The starting design is a nanobody that lays its three binding loops, the CDRs, across a mostly helical surface of its target, a TIGR02449 family protein from Clostridium.

Target: MTKEELEEKLQAELEWVKYRLRMLDIMEKKLYQMRDVAQKSAKNISAEERNDLNKKIKWLEMQVNALDEESRHE

Starting binder: QVQLVETGGGLVQPGGSLKLSCAASGSVSSIRDMGWYRQAPGKQRELVATMVRGIPDISEDSVKGRFTISRDNAKNTVYLQMNSLKPEDTAVYYCNAFQGRRSRKNYWGQGTQVTVSS

Predicted structure:
Amino acid sequence: MTKEELEEKLQAELEWVKYRLRMLDIMEKKLYQMRDVAQKSAKNISAEERNDLNKKIKWLEMQVNALDEESRHE
Amino acid sequence: QVQLVETGGGLVQPGGSLKLSCAASGSVSSIRDMGWYRQAPGKQRELVATMVRGIPDISEDSVKGRFTISRDNAKNTVYLQMNSLKPEDTAVYYCNAFQGRRSRKNYWGQGTQVTVSS
Repeated sequence: MTKEELEEKLQAELEWVKYRLRMLDIMEKKLYQMRDVAQKSAKNISAEERNDLNKKIKWLEMQVNALDEESRHE
Repeated sequence: QVQLVETGGGLVQPGGSLKLSCAASGSVSSIRDMGWYRQAPGKQRELVATMVRGIPDISEDSVKGRFTISRDNAKNTVYLQMNSLKPEDTAVYYCNAFQGRRSRKNYWGQGTQVTVSS
């Protein structure tokens, strides 16, 4: 392996680490949103409101799972 | 190989709007992420917005509520709708595409100038 080939591999690993960090940051934002929705659902709210919040939580969970998959090494 | 072509930049007055487009061509099926970066004179390039797996994210707090990212999957094109533009938004805007964990290749467009000035 040449010095140039090693440098290219290390740069690619750095770009992968940067990408993973960005995915984790977006996941964190989504998890905070899910916590906020769960707190609203624990209050006295109508059945319609609860159903809407449950749908939002499921949608956010799907997004978190997709981002988690994107962030995984190998 | 992936080629990225940005359009939509220009000169606009404060409070105005612009819509940037970035069309991807070539080996587009492997792209995992597309997004917009910007670089103002004398500053580092910064991430503005991304679209990953259909999930939009506006990365800069200063543009939240003003900028929106969207994607036309049939055209392999991402858009940046920029509203309520401020002089601080003046920069070269670059499109970026990342192919994910296997190839780990980044592709960049040539950039499009956005100037917000009265």

Nothing here is measured: all structures and outcomes are computed predictions. Numbering runs sequentially along each chain, not by an antibody scheme.

In CDR1, the binder's Arg32 and Asp33 form salt bridges with target Glu70 and Arg22, respectively. In CDR2, Asp57 pairs with target Lys29, and in CDR3, Phe98 rests against target Trp16 and Tyr19. Each round edits the baseline, the best binder so far.

Problem: Does changing arginine 32 to methionine and asparagine 106 to lysine enhance binding?

Solution: No, it reduces predicted binding. Met32 trades the salt bridge with target Glu70 for packing against Trp16, Tyr19 and Glu70. In CDR3, Lys106 replaces a hydrogen bond to target Glu15 with a salt bridge. Binder Arg53 also loses its pairing with target Glu69, so the lost charge pairs may outweigh the gains.

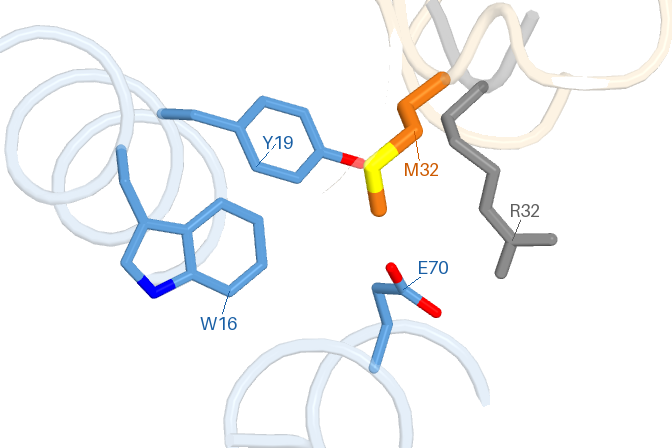
Arginine 32 to methionine, with the old side chain gray, the new one orange, and target Trp16, Tyr19 and Glu70 blue. Dashes in these pictures mark polar contacts in a single prediction; the description keeps to bonds found in a majority of the models.

Problem: Do aspartate 33 to valine and aspartate 57 to tyrosine strengthen the binder's hold?

Solution: No, predicted binding gets far weaker. No reliable pose emerges, but removing the acids that face target Arg22 and Lys29 is a plausible cause.

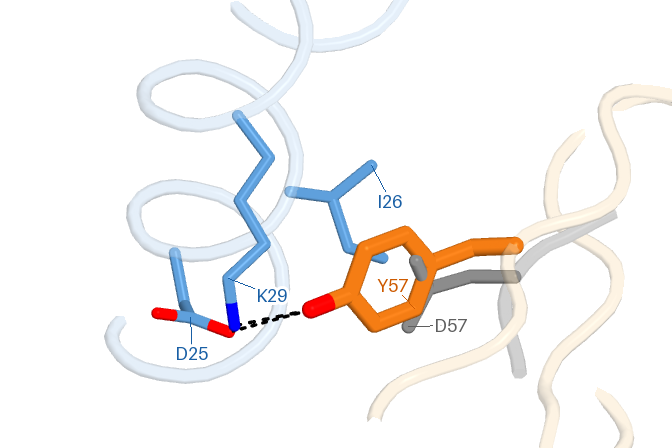
Aspartate 57 to tyrosine, beside target Asp25, Ile26 and Lys29.

Problem: Do arginine 102 to proline and asparagine 106 to aspartate make the association less stable?

Solution: Yes, it is predicted to be far less stable, with no dependable placement. Arg102 has no lasting target contact to lose, but proline could distort CDR3, and Asp106 could repel target Glu15.

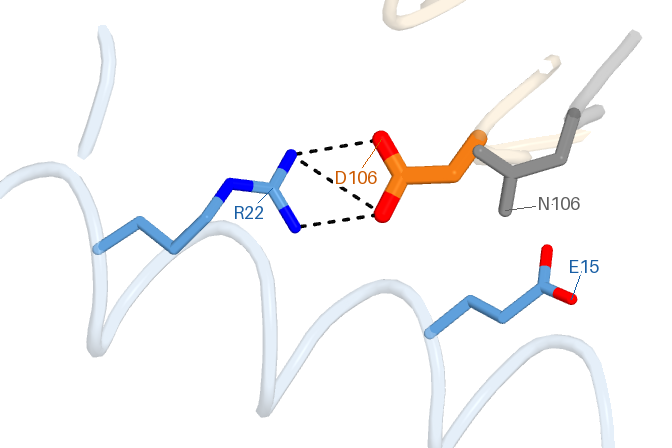
Asparagine 106 to aspartate, with target Glu15 and Arg22.

Problem: Is combining threonine 50 to glutamine, serine 59 to tyrosine and phenylalanine 98 to valine an upgrade or a downgrade?

Solution: A large predicted downgrade, leaving the pose uncertain. The bigger CDR2 side chains might crowd target Arg22 and Lys29, while valine offers target Trp16 and Tyr19 less surface than a ring.

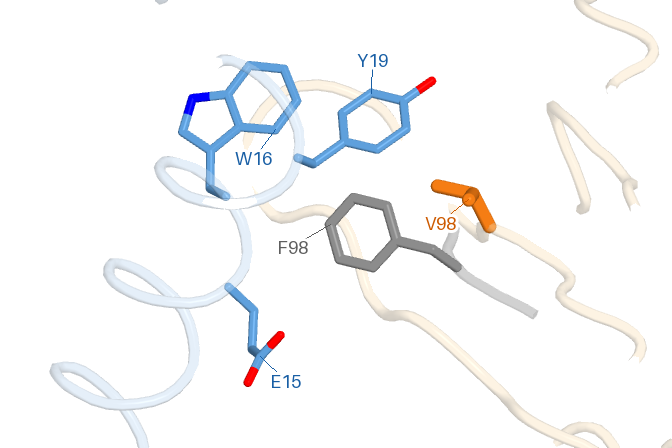
Phenylalanine 98 to valine, with target Glu15, Trp16 and Tyr19.

Problem: Were the binder to carry arginine 32 to tyrosine and proline 56 to leucine, how would it fare?

Solution: Likely far worse than the baseline, and the prediction cannot place it confidently. Tyrosine lacks the charge to pair with target Glu70. Binder Pro56 only grazes target Lys30, but may help shape CDR2.

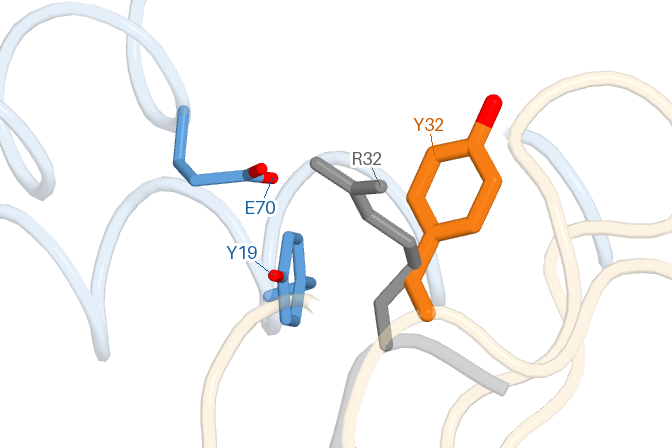
Arginine 32 to tyrosine, near target Tyr19 and Glu70.

Problem: Do arginine 32 to tryptophan, phenylalanine 98 to tyrosine and arginine 101 to leucine weaken the interaction?

Solution: Yes, the predicted interaction weakens sharply. There is no trustworthy pose to inspect, though stripping positive charge from beside target Glu70 and Glu74 may contribute.

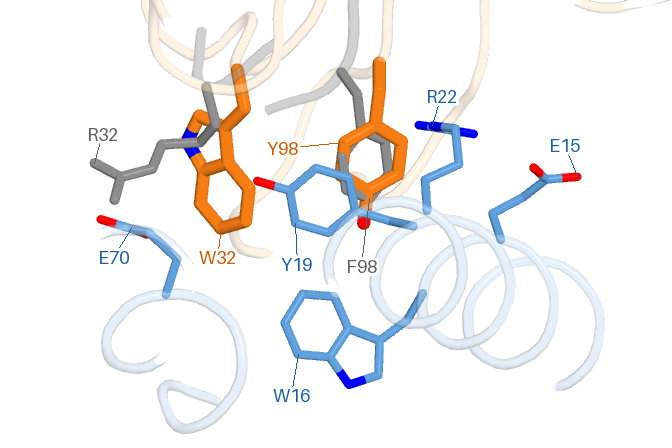
Phenylalanine 98 to tyrosine and arginine 32 to tryptophan, with target Trp16, Tyr19 and Glu70.

Problem: Does changing aspartate 33 to leucine and arginine 104 to lysine enhance binding?

Solution: Yes, it enhances predicted binding, and both edits enter the baseline. Leu33 gives up the salt bridge to target Arg22 but still lies against Tyr19. In CDR3, Lys104 keeps arginine's contacts with target Ala12, Glu13 and Trp16. A nonpolar side chain may suit the target's tyrosine ring better, although this round cannot separate the edits.

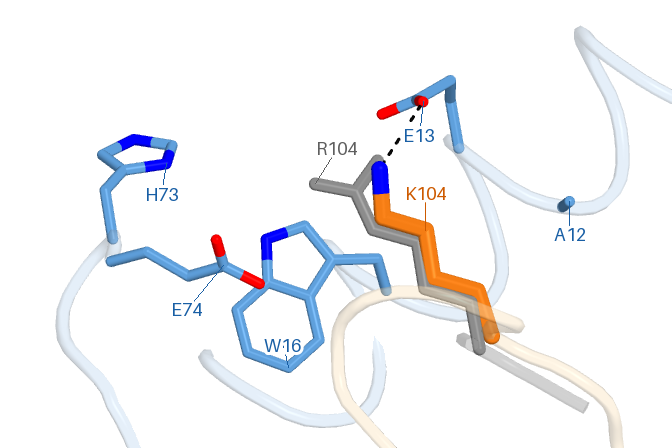
Arginine 104 to lysine, beside target Ala12, Glu13 and Trp16.

Problem: Do isoleucine 55 to aspartate, aspartate 57 to glutamate and arginine 101 to tryptophan strengthen the hold?

Solution: No, predicted binding gets much weaker, without a clear pose. Asp55 would put a charge where isoleucine meets target Gln63 and Leu67. Trp101 probably cannot reproduce arginine's hydrogen bonds to the target backbone at Glu69 and Arg72.

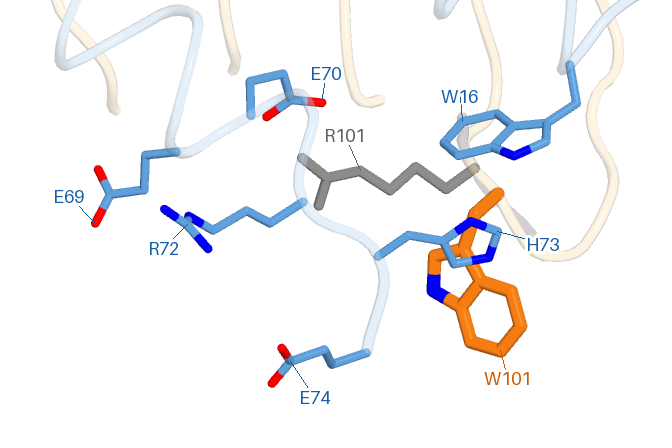
Arginine 101 to tryptophan, with target Trp16, Glu69, Arg72 and Glu74.

Problem: Do arginine 32 to lysine and phenylalanine 98 to alanine destabilize the association?

Solution: Yes, the modelled association becomes far less stable. Lys32 keeps the charge but loses the salt bridge, only brushing target Glu70 and Tyr19. Ala98 still meets target Tyr19 but no longer reaches Glu15 or Trp16. Both replacements may be too short.

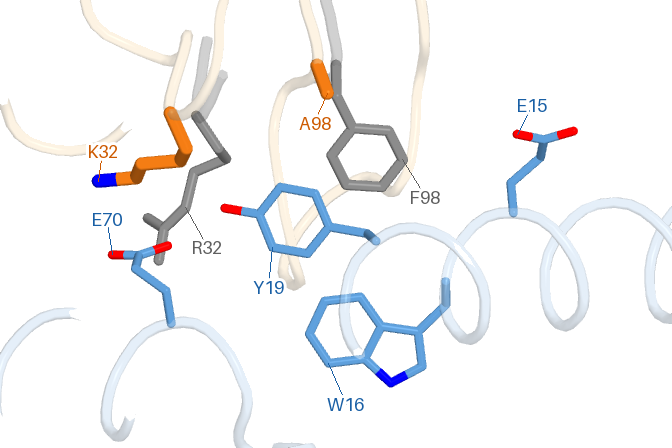
Phenylalanine 98 to alanine and arginine 32 to lysine, with target Glu15, Trp16, Tyr19 and Glu70.

Problem: Is combining asparagine 96 to aspartate, lysine 105 to arginine and asparagine 106 to lysine an upgrade or a downgrade?

Solution: A predicted upgrade, and all three CDR3 edits carry forward. Previously idle, position 96 now forms a salt bridge with target Arg22, which also gains hydrogen bonds to binder Thr50 and the Ala49 backbone. Arg105 makes no steady contact, and Lys106 leans on target Glu15, close to the like charge of Arg22. The new network around that arginine may explain the gain, but no edit is isolated.

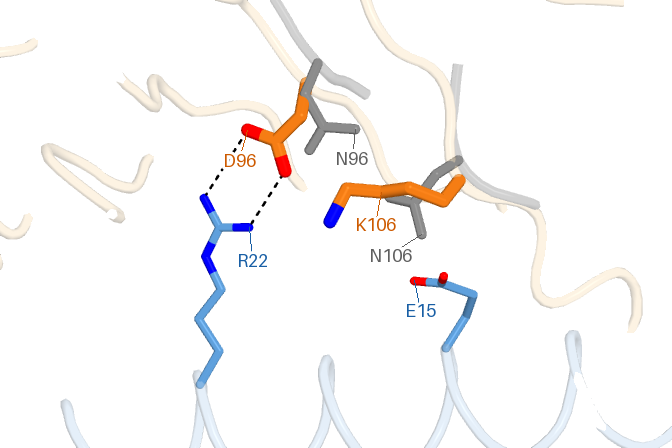
Asparagine 106 to lysine and asparagine 96 to aspartate, with target Glu15 and Arg22.

Problem: Were the binder to carry aspartate 57 to serine, how would it fare?

Solution: It is expected to fare worse than the baseline. Ser57 still touches target Ile26 but loses the salt bridge to Lys29, and the backbone hydrogen bond from binder Ile58 to that lysine disappears too. The acid appears to anchor this stretch of CDR2.

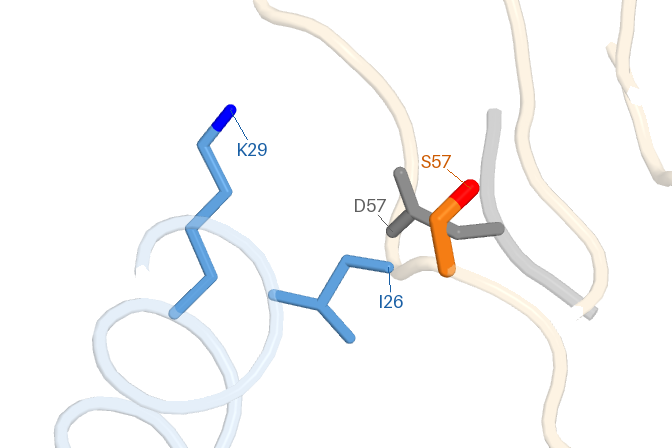
Aspartate 57 to serine, beside target Ile26 and Lys29.

Problem: Do leucine 33 to aspartate and serine 59 to glycine weaken the interaction?

Solution: Yes, the computed interaction weakens. Asp33 regains its salt bridge to target Arg22, but binder Ala49 loses its hydrogen bond there. Gly59 drops a faint contact with target Lys29. This again suggests a nonpolar preference at 33, though glycine could also loosen CDR2.

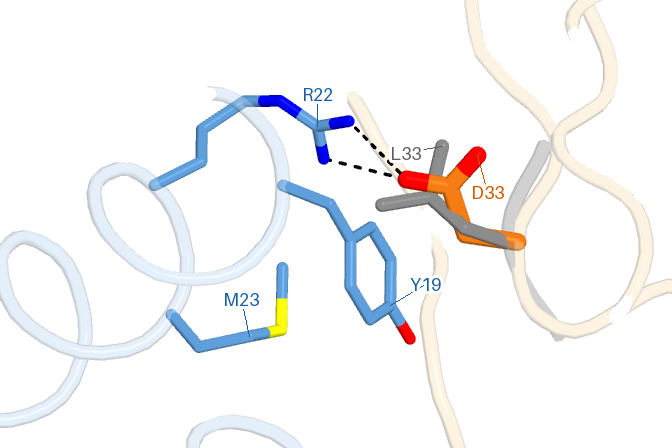
Leucine 33 to aspartate, with target Tyr19, Arg22 and Met23.

Problem: Does changing arginine 53 to serine, aspartate 57 to glutamate and phenylalanine 98 to leucine enhance binding?

Solution: No, it greatly reduces predicted binding. Ser53 forfeits the salt bridges to target Glu69 and Glu70. Glu57, though still acidic, fails to pair with target Lys29, and Leu98 loses touch with target Glu15. Any of these could contribute.

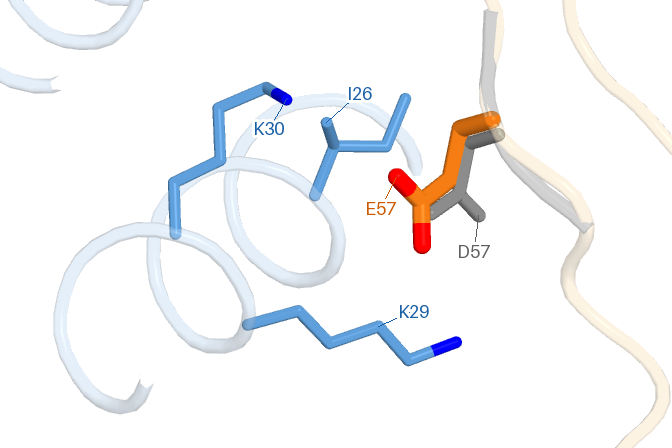
Aspartate 57 to glutamate, near target Ile26, Lys29 and Lys30.

Problem: Does isoleucine 55 to phenylalanine strengthen the hold?

Solution: No, predicted binding gets weaker. The ring keeps contact with target Gln63 but loses Leu67, suggesting that a branched aliphatic shape fits here better than extra bulk.

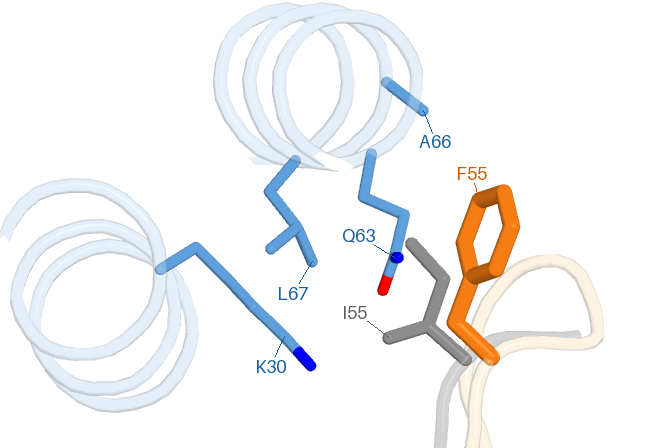
Isoleucine 55 to phenylalanine, with target Gln63, Ala66 and Leu67.

Problem: Do leucine 33 to aspartate, phenylalanine 98 to leucine and lysine 104 to arginine make the association less stable?

Solution: Yes, predicted stability falls steeply. Asp33 pairs with target Arg22, which loses its hydrogen bonds to binder Ala49 and Thr50. Leu98 again misses target Glu15, while Arg104 matches lysine's contacts, so the first two edits are the likelier causes.

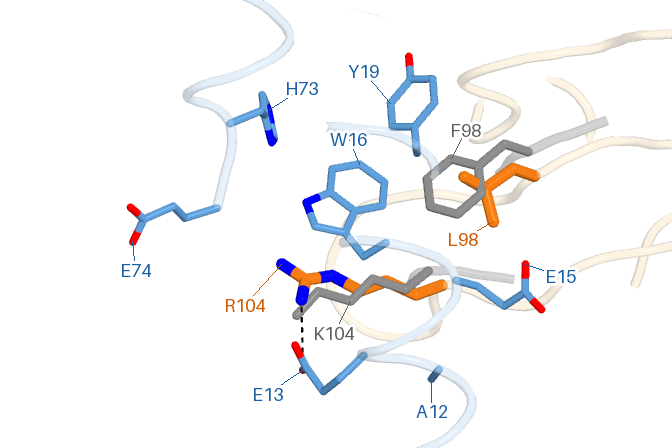
Lysine 104 to arginine and phenylalanine 98 to leucine, with target Glu13, Glu15, Trp16 and Tyr19.

Problem: Is phenylalanine 98 to tyrosine with arginine 101 to phenylalanine an upgrade or a downgrade?

Solution: Neither; it is a predicted sideways move, and the baseline stays. Tyr98 preserves the packing against target Glu15, Trp16 and Tyr19. Phe101 remains against target Glu74 but loses the salt bridge there and the contact with Trp16, at little apparent net cost.

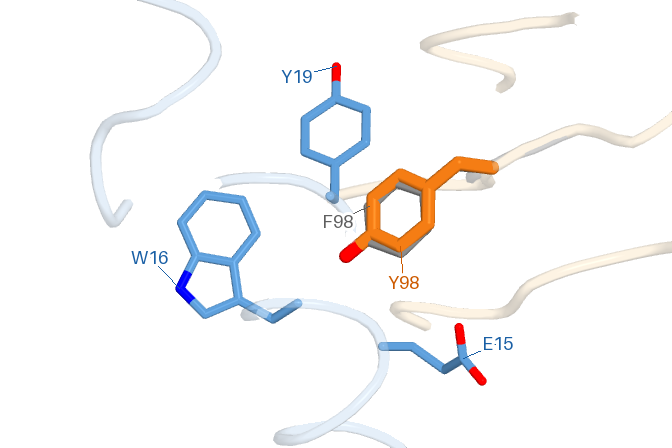
Phenylalanine 98 to tyrosine, beside target Glu15, Trp16 and Tyr19.

Problem: Were the binder to carry glycine 35 to aspartate, aspartate 57 to leucine and aspartate 96 to serine, how would it fare?

Solution: The prediction puts it far below the baseline. Asp35 in CDR1 takes over the salt bridge to target Arg22 that Ser96 abandons, but the hydrogen bonds from binder Ala49 and Thr50 vanish. Leu57 cannot pair with target Lys29. Relocating one acid apparently cannot cover these losses.

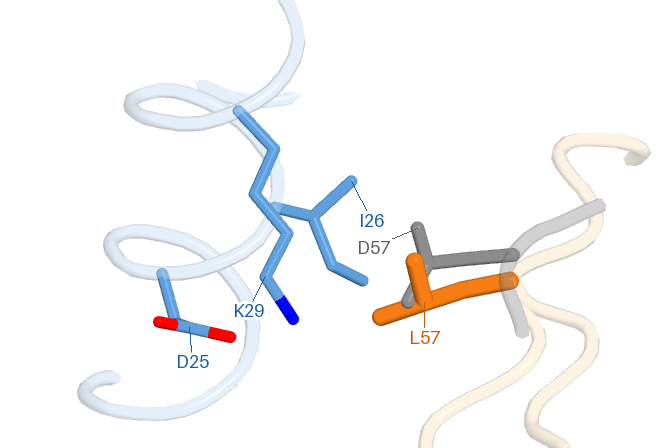
Aspartate 57 to leucine, with target Asp25, Ile26 and Lys29.

Problem: Does leucine 33 to methionine weaken the interaction?

Solution: No, the predicted interaction tightens, and the edit is kept. Met33 meets target Tyr19 and Arg22 as leucine does, while binder Arg53 gains contact with target Ala66, and binder Arg101 with target His73. Methionine's flexibility may let the loops settle better, though its own contacts do not explain the gain.

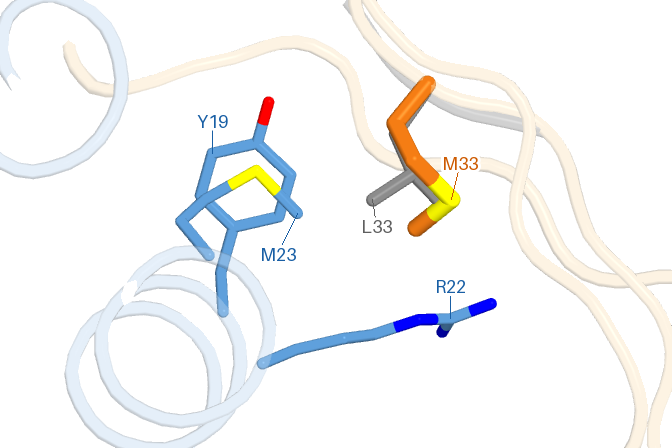
Leucine 33 to methionine, beside target Tyr19, Arg22 and Met23.

The best design overall carries Met33, Asp96, Lys104, Arg105 and Lys106. It is predicted to bind far better than the start, with a confidently modelled interface.

Final binder: QVQLVETGGGLVQPGGSLKLSCAASGSVSSIRMMGWYRQAPGKQRELVATMVRGIPDISEDSVKGRFTISRDNAKNTVYLQMNSLKPEDTAVYYCDAFQGRRSKRKYWGQGTQVTVSS

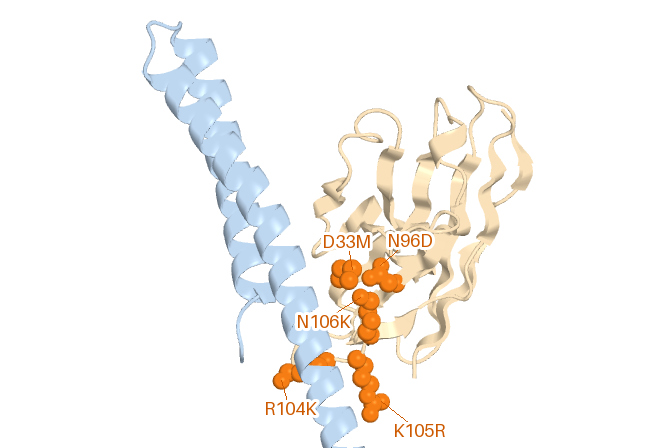
The whole final complex, with the target pale blue, the binder pale orange and side chains that differ from the start as orange spheres.

So what does this target want? Around its Tyr19 and Arg22, the predictions favor a nonpolar binder residue at 33, with methionine the best tried, and an acid at 96 alongside hydrogen bonds from Ala49 and Thr50. They favor an aromatic ring at 98 against target Glu15, Trp16 and Tyr19, isoleucine at 55 against target Leu67, and aspartate at 57 for target Lys29. Arginines at 32 and 53 appear worth keeping for the target's acidic patch at Glu69 and Glu70, and lysine at 104 complements target Glu13.

The predictions argue against removing the charge at 57 or putting phenylalanine at 55. On the less direct evidence of combined edits, they also discourage shrinking 98, replacing Arg32 or Arg53, and buying a salt bridge to target Arg22 at the expense of the hydrogen bonds around it.